Designing a small helical binder against a CdiI immunity protein

The surface covered by the binder was a mostly helical patch on a CdiI immunity protein domain-containing protein from Curtobacterium. Small and nonpolar side chains lay in its middle, with arginines toward one end and acidic residues toward the other. The binder was a 68-residue minibinder that met this patch mainly with its third and fourth helices.

Target sequence: MEDEDFYREVIRRAPRTTSLLGVEFNLDWQFDWPDAESVLVQDLDDAPLRDNEVLQTELDYLLNVLGTDSSVDDFFTYIDSGLDPLAETGQTSRTWLIGLRDRAARNVRNGDPVERGQTGEVL

Starting binder sequence: MSLRDRFFELIESDEFREYVRNREYRRRIEQYLRFIMIELYEYGDEDVAEFYLDDFEEFMERIRRRLQ

Here is the predicted structure of the unmutated complex.
Amino acid sequence: MEDEDFYREVIRRAPRTTSLLGVEFNLDWQFDWPDAESVLVQDLDDAPLRDNEVLQTELDYLLNVLGTDSSVDDFFTYIDSGLDPLAETGQTSRTWLIGLRDRAARNVRNGDPVERGQTGEVL
Amino acid sequence: MSLRDRFFELIESDEFREYVRNREYRRRIEQYLRFIMIELYEYGDEDVAEFYLDDFEEFMERIRRRLQ
Repeated sequence: MEDEDFYREVIRRAPRTTSLLGVEFNLDWQFDWPDAESVLVQDLDDAPLRDNEVLQTELDYLLNVLGTDSSVDDFFTYIDSGLDPLAETGQTSRTWLIGLRDRAARNVRNGDPVERGQTGEVL
Repeated sequence: MSLRDRFFELIESDEFREYVRNREYRRRIEQYLRFIMIELYEYGDEDVAEFYLDDFEEFMERIRRRLQ
């Protein structure tokens, strides 16, 4: 089963991203969250800098080995992700992942949330 | 303590039994168990298993704080 061995390797190489997509965005995630943006605020924007650095590195790998929307969709299915990027944003799945990577990269450039002095949040 | 011992101690805990019955947390717990079991028992990659177990323990701690 070449495809299963491949996606298991992806899980091993991208564990933080797999946790975001498969644990936080589990099949019932919409019972816990009003939208995908709320999850990304918690797991990227409000997360420590280290988490965003790891996500950026993992997503660079992931986008290199998942070259098509179909391959991204198959990975989401394999990990039982409940996230449907088309329904959430109108983006195809790979385009959504590119946006996720860019968000992590932006957070890395901007530094820790506490040190960024965000309006409407803790000092 | 080995990773397997840490994992067994966690899933035998009263906290685990309480949280896995709670609809709000059950699905995330099930996914953690799946990913931990894959790495701990099928592939034997302890670094990745430890990553998921550490993450799961942190999640459990967040639940504990929320319920206090």

Every structure and every effect on binding described here came from computation, not from experiment.

On the target, I11, P15, T18, G22, V23 and I79 formed the middle of the patch. R8, R12 and R16 supplied positive charge, and E24, D28, D32 and D80 negative charge. Each variant carried one substitution and was compared with the current lead, which at first was the starting design.

The substitution F35W changed a phenylalanine in the binder's third helix that lay against the target's I11, T18, G22, V23 and I79. Its predicted consequence was poorer binding. The tryptophan kept most of these neighbors but lost I11, and the binder's R34 lost its hydrogen bond to the backbone of the target's Y78. New salt bridges elsewhere did not compensate. The larger ring probably fitted this surface less well and shifted the helix.

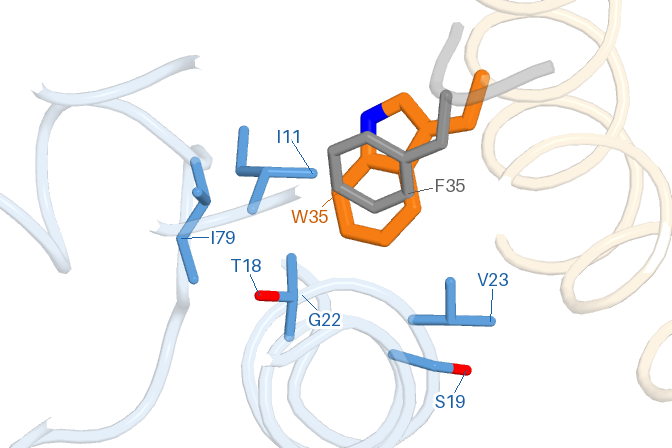
F35W, with the old side chain in gray, the new one in orange, and the target's I11, T18, S19, G22, V23 and I79 in blue. Throughout, dashed lines are the polar contacts of just the one model drawn; the text goes by what most predictions agree on, which may be fewer bonds.

R34Y replaced the neighboring arginine, which formed a salt bridge with the target's D80, hydrogen-bonded to the backbone of Y78 and leaned on I79. Compared with the current lead, it was predicted to reduce affinity. The tyrosine found no lasting contact, and the binder's Q31 lost its hydrogen bond to the backbone of the target's I79. A stiff, neutral ring was presumably a poor stand-in for a flexible cation beside an aspartate.

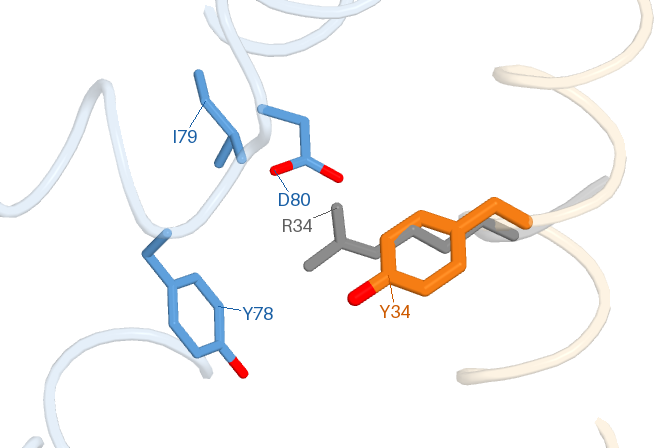
R34Y beside the target's Y78, I79 and D80.

E39D shortened a third-helix glutamate that rested against the target's R12. On this prediction, the change would make binding about the same. The aspartate formed a salt bridge with the target's R8, while the binder's E42 lost its own bridge to that arginine. One charge pair seemed simply to have replaced another.

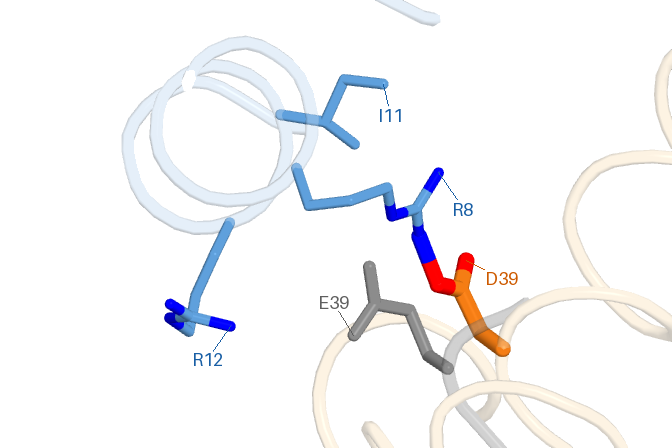
E39D with the target's R8, I11 and R12.

F35Y added a hydroxyl to the binder ring seated among the target's I11, T18, G22, V23 and I79. In this variant, the modelled interaction was weakened. The tyrosine hydrogen-bonded to the backbone of I79 but, like tryptophan, lost I11 and cost the binder's R34 its bond to the target's Y78. Both results suggested a site that suited plain phenylalanine, where an added hydrogen bond did not repay disturbed packing.

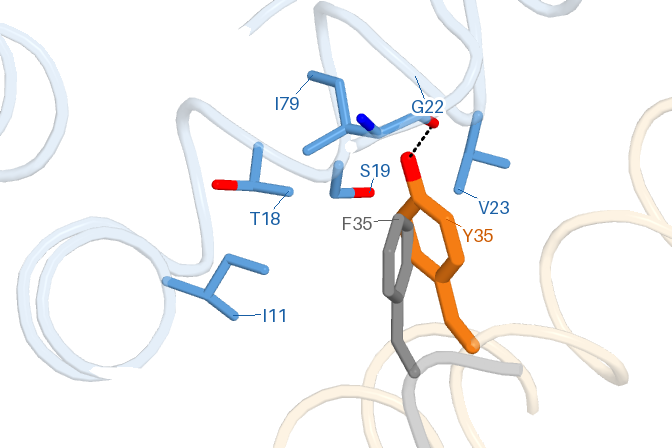
F35Y among the target's I11, T18, S19, G22, V23 and I79.

Y52K put a lysine in the binder's fourth helix, where tyrosine had covered the target's I11 and P15. Our model estimated that it diminished binding greatly. The variant could not be placed on the target with confidence, so no new contacts could be read. Plausibly, removing a broad ring and bringing a positive charge to a nonpolar spot near the target's arginines undermined the whole arrangement.

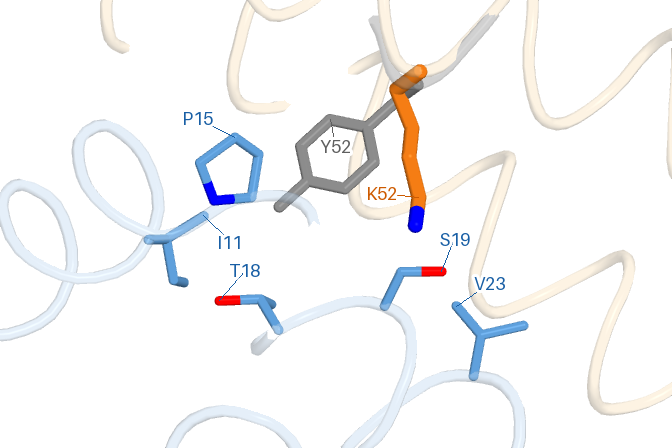
Y52K laid onto the earlier design's pose, with the target's I11, P15, T18, S19 and V23.

R23K altered a binder loop arginine that only grazed the target's D28 and F31. The computed result was that binding worsened. The lysine kept the charge but held no steady contact. Arginine's longer reach and flat tip may have mattered, although such faint contacts explained little.

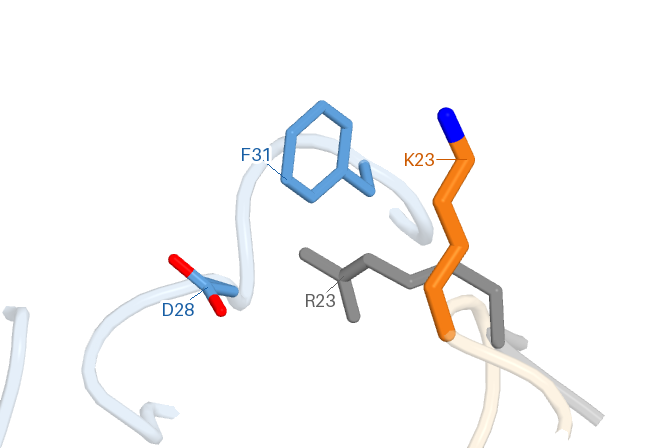
R23K near the target's D28 and F31.

E39M exchanged the binder glutamate lying against the target's R12 for methionine. Relative to the current lead, it was predicted to enhance affinity. The methionine retained R12 and also reached I11, and the binder's V48 gained contact with the target's P15, although the salt bridge from the binder's D55 to R16 was lost. Since aspartate had changed little, the likely benefit was a flexible nonpolar chain extending the packed center. This variant became the current lead.

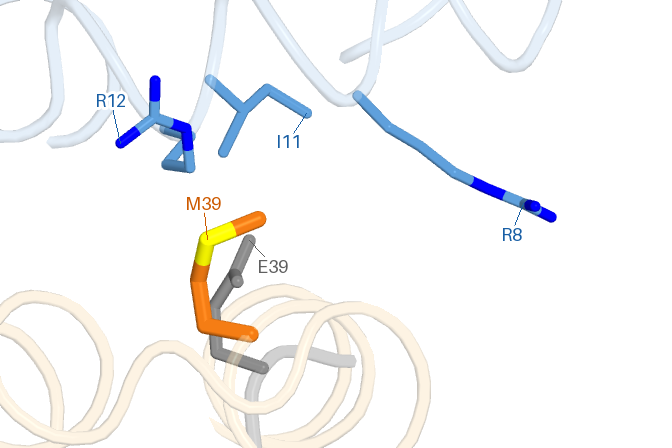
E39M with the target's R8, I11 and R12.

E24R reversed the charge of a binder loop glutamate that sat close to the target's D32, another acid. According to the prediction, this would make binding stronger. The arginine formed a salt bridge with D32 and a hydrogen bond to the backbone of the target's F31. Turning repulsion into attraction was the probable reason. The substitution was kept, and the current lead now carried E24R+E39M.

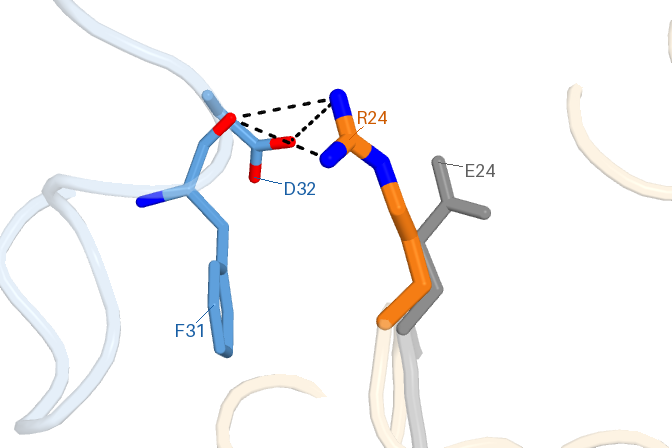
E24R beside the target's F31 and D32.

R27Y replaced a third-helix arginine that lay along the target's N26 and D28 and paired with the charge of D28. In the R27Y variant, the predicted interaction was weakened. The tyrosine touched N26, L27 and D28 but could make no salt bridge, and the binder's M39 slipped off the target's I11. On this acidic loop, wider contact apparently did not make up for a lost charge pair.

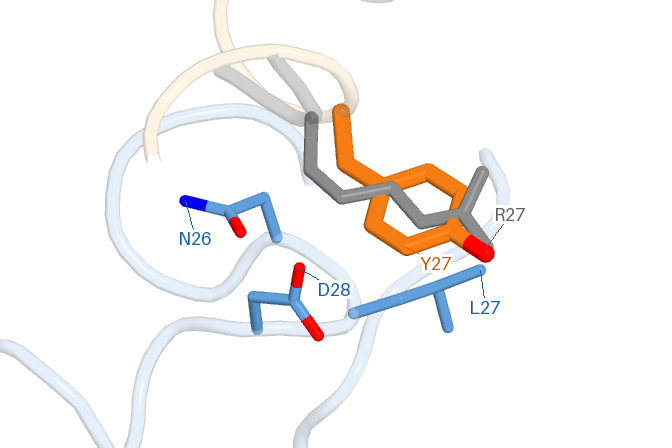
R27Y against the target's N26, L27 and D28.

R34K substituted lysine for the binder arginine that engaged the target's D80 and the backbone of Y78. Our model estimated that binding was essentially unchanged. The lysine gave up the backbone hydrogen bond but lay against D80 and kept the salt bridge. Taken with R34Y, this suggested that the positive charge mattered more than the bond to Y78. The current lead retained arginine.

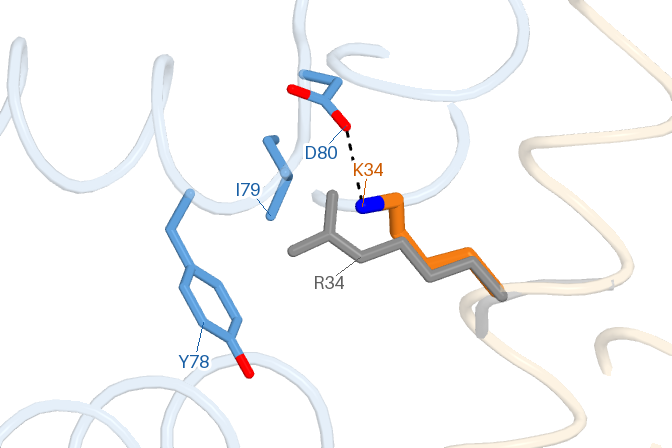
R34K beside the target's Y78, I79 and D80.

Y43I changed a third-helix tyrosine that touched the target's R8, E9 and R12 and hydrogen-bonded to E9. The predicted consequence was improved binding. The isoleucine stayed against R8 and R12 and left E9 altogether, so the contacts alone did not explain the gain. A compact nonpolar group may have sat more comfortably against the aliphatic stems of the arginines. The current lead became E24R+E39M+Y43I.

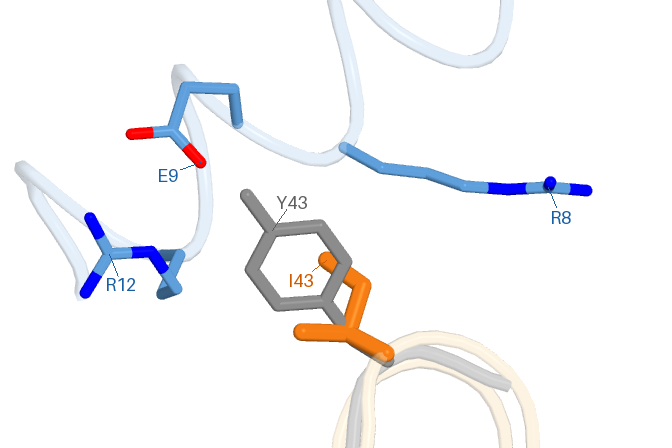
Y43I with the target's R8, E9 and R12.

Y52F removed the hydroxyl from the binder tyrosine, which by now touched the target's I11, P15 and S19 and hydrogen-bonded to the backbone of P15. Compared with the current lead, it was predicted to preserve affinity. The phenylalanine lost that bond, kept the packing and added T18, while the binder's D55 gained a hydrogen bond to the target's S19. Set beside Y52K, this pointed to the ring as the useful part. Tyrosine stayed in the current lead.

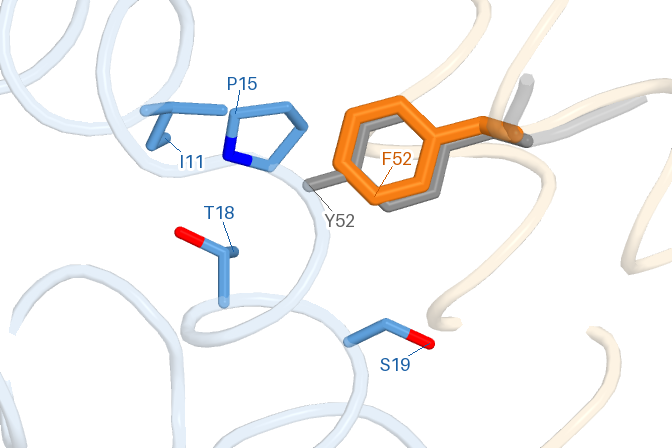
Y52F among the target's I11, P15, T18 and S19.

R28K altered a third-helix arginine that rested on the target's V23 and formed a salt bridge with the target's E24. On this prediction, binding would be much as before. The lysine maintained both interactions, with some reshuffling of contacts around the binder's Y52. Either side chain could apparently offer a nonpolar stem to the valine and a charged tip to the glutamate. The substitution was not carried forward.

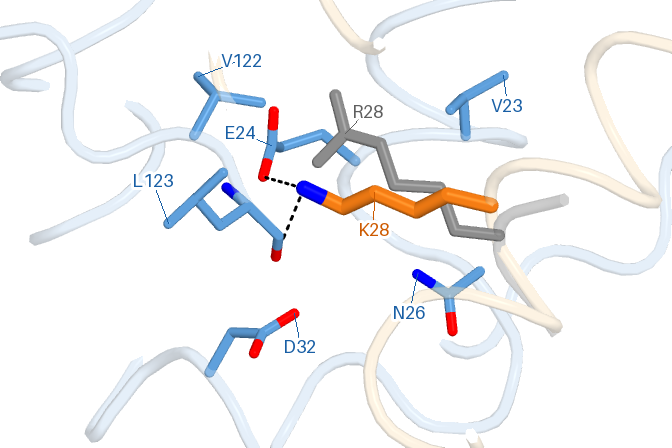
R28K with the target's V23, E24, N26, D32, V122 and L123.

R34K was then tried in the lead containing I43, where the binder's arginine still bound the target's D80 and the backbone of Y78. The modelled interaction was preserved. The lysine again kept the salt bridge and lost the hydrogen bond, this time touching I79. That supported the earlier inference about charge, and the current lead stayed as it was.

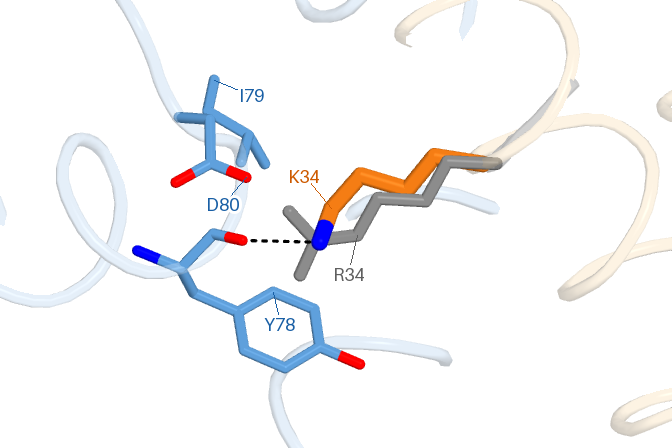
R34K in the I43 background, beside the target's Y78, I79 and D80.

R23S shortened the binder loop arginine, which in the current lead lay against the target's F31. Our model estimated that it diminished binding. The serine had no persistent contact with the target. Because lysine had also fallen short, charge alone seemed insufficient here, and arginine's ability to lie against an aromatic ring may have been what counted.

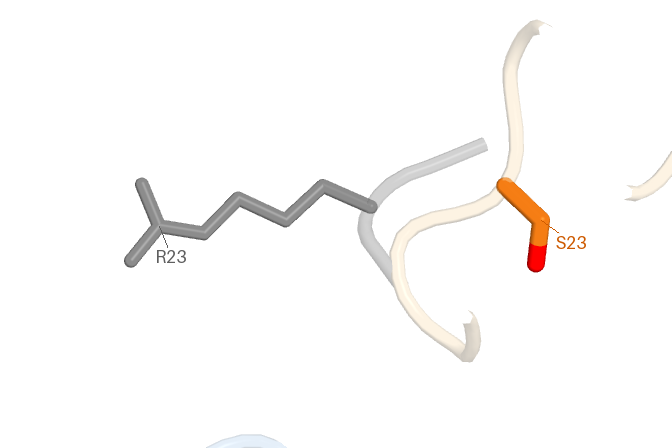
R23S, with the old binder laid onto the new pose and no target residue close enough to be drawn.

Q31F replaced a third-helix glutamine that touched the target's G22 and V23 and hydrogen-bonded to the backbones of G22 and I79. The computed effect was that binding worsened. The phenylalanine lost those bonds and settled on T18, G22 and V23, the very residues with which the binder's F35 now lost contact. The new ring appeared to displace its neighbor while removing a polar anchor, and it was not adopted.

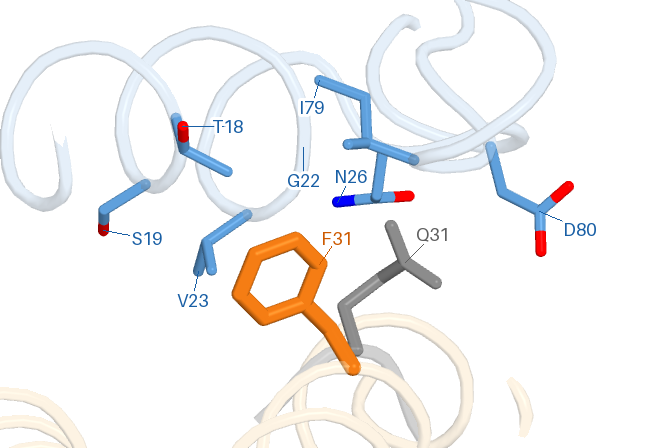
Q31F with the target's T18, S19, G22, V23, N26, I79 and D80.

The best design overall was E24R+E39M+Y43I. It was predicted to bind far better than the starting design, and its interface was modelled with confidence.

Final binder sequence: MSLRDRFFELIESDEFREYVRNRRYRRRIEQYLRFIMIMLYEIGDEDVAEFYLDDFEEFMERIRRRLQ

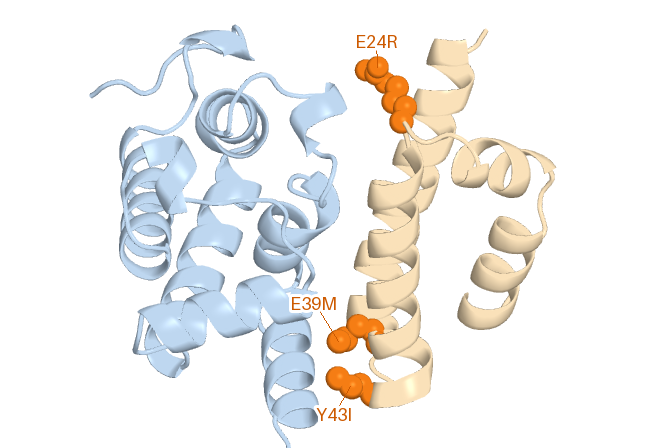
The final complex, with the target in pale blue, the binder in pale orange, and the side chains that differ from the start as orange spheres.

The predictions favored a binder with closely fitted rings at the center: phenylalanine at position 35, over the target's I11, T18, G22, V23 and I79, and tyrosine or phenylalanine at 52, over I11 and P15. Beside them, glutamine at 31 suited the target's exposed backbone. Toward the target's R8 and R12, methionine at 39 and isoleucine at 43 were preferred, so a basic surface did not call for an acid at every position.

Along the target's acidic side, the predictions favored positive charge: arginine at binder position 24 for D32, arginine at 27 for D28, and either arginine or lysine at 28 for E24 and at 34 for D80. Position 23, near the target's F31, did best with arginine itself. They argued against enlarging the ring at 35, crowding it with another at 31, putting lysine at 52, trading the charges at 27 or 34 for tyrosine, and leaving an acid facing the target's D32.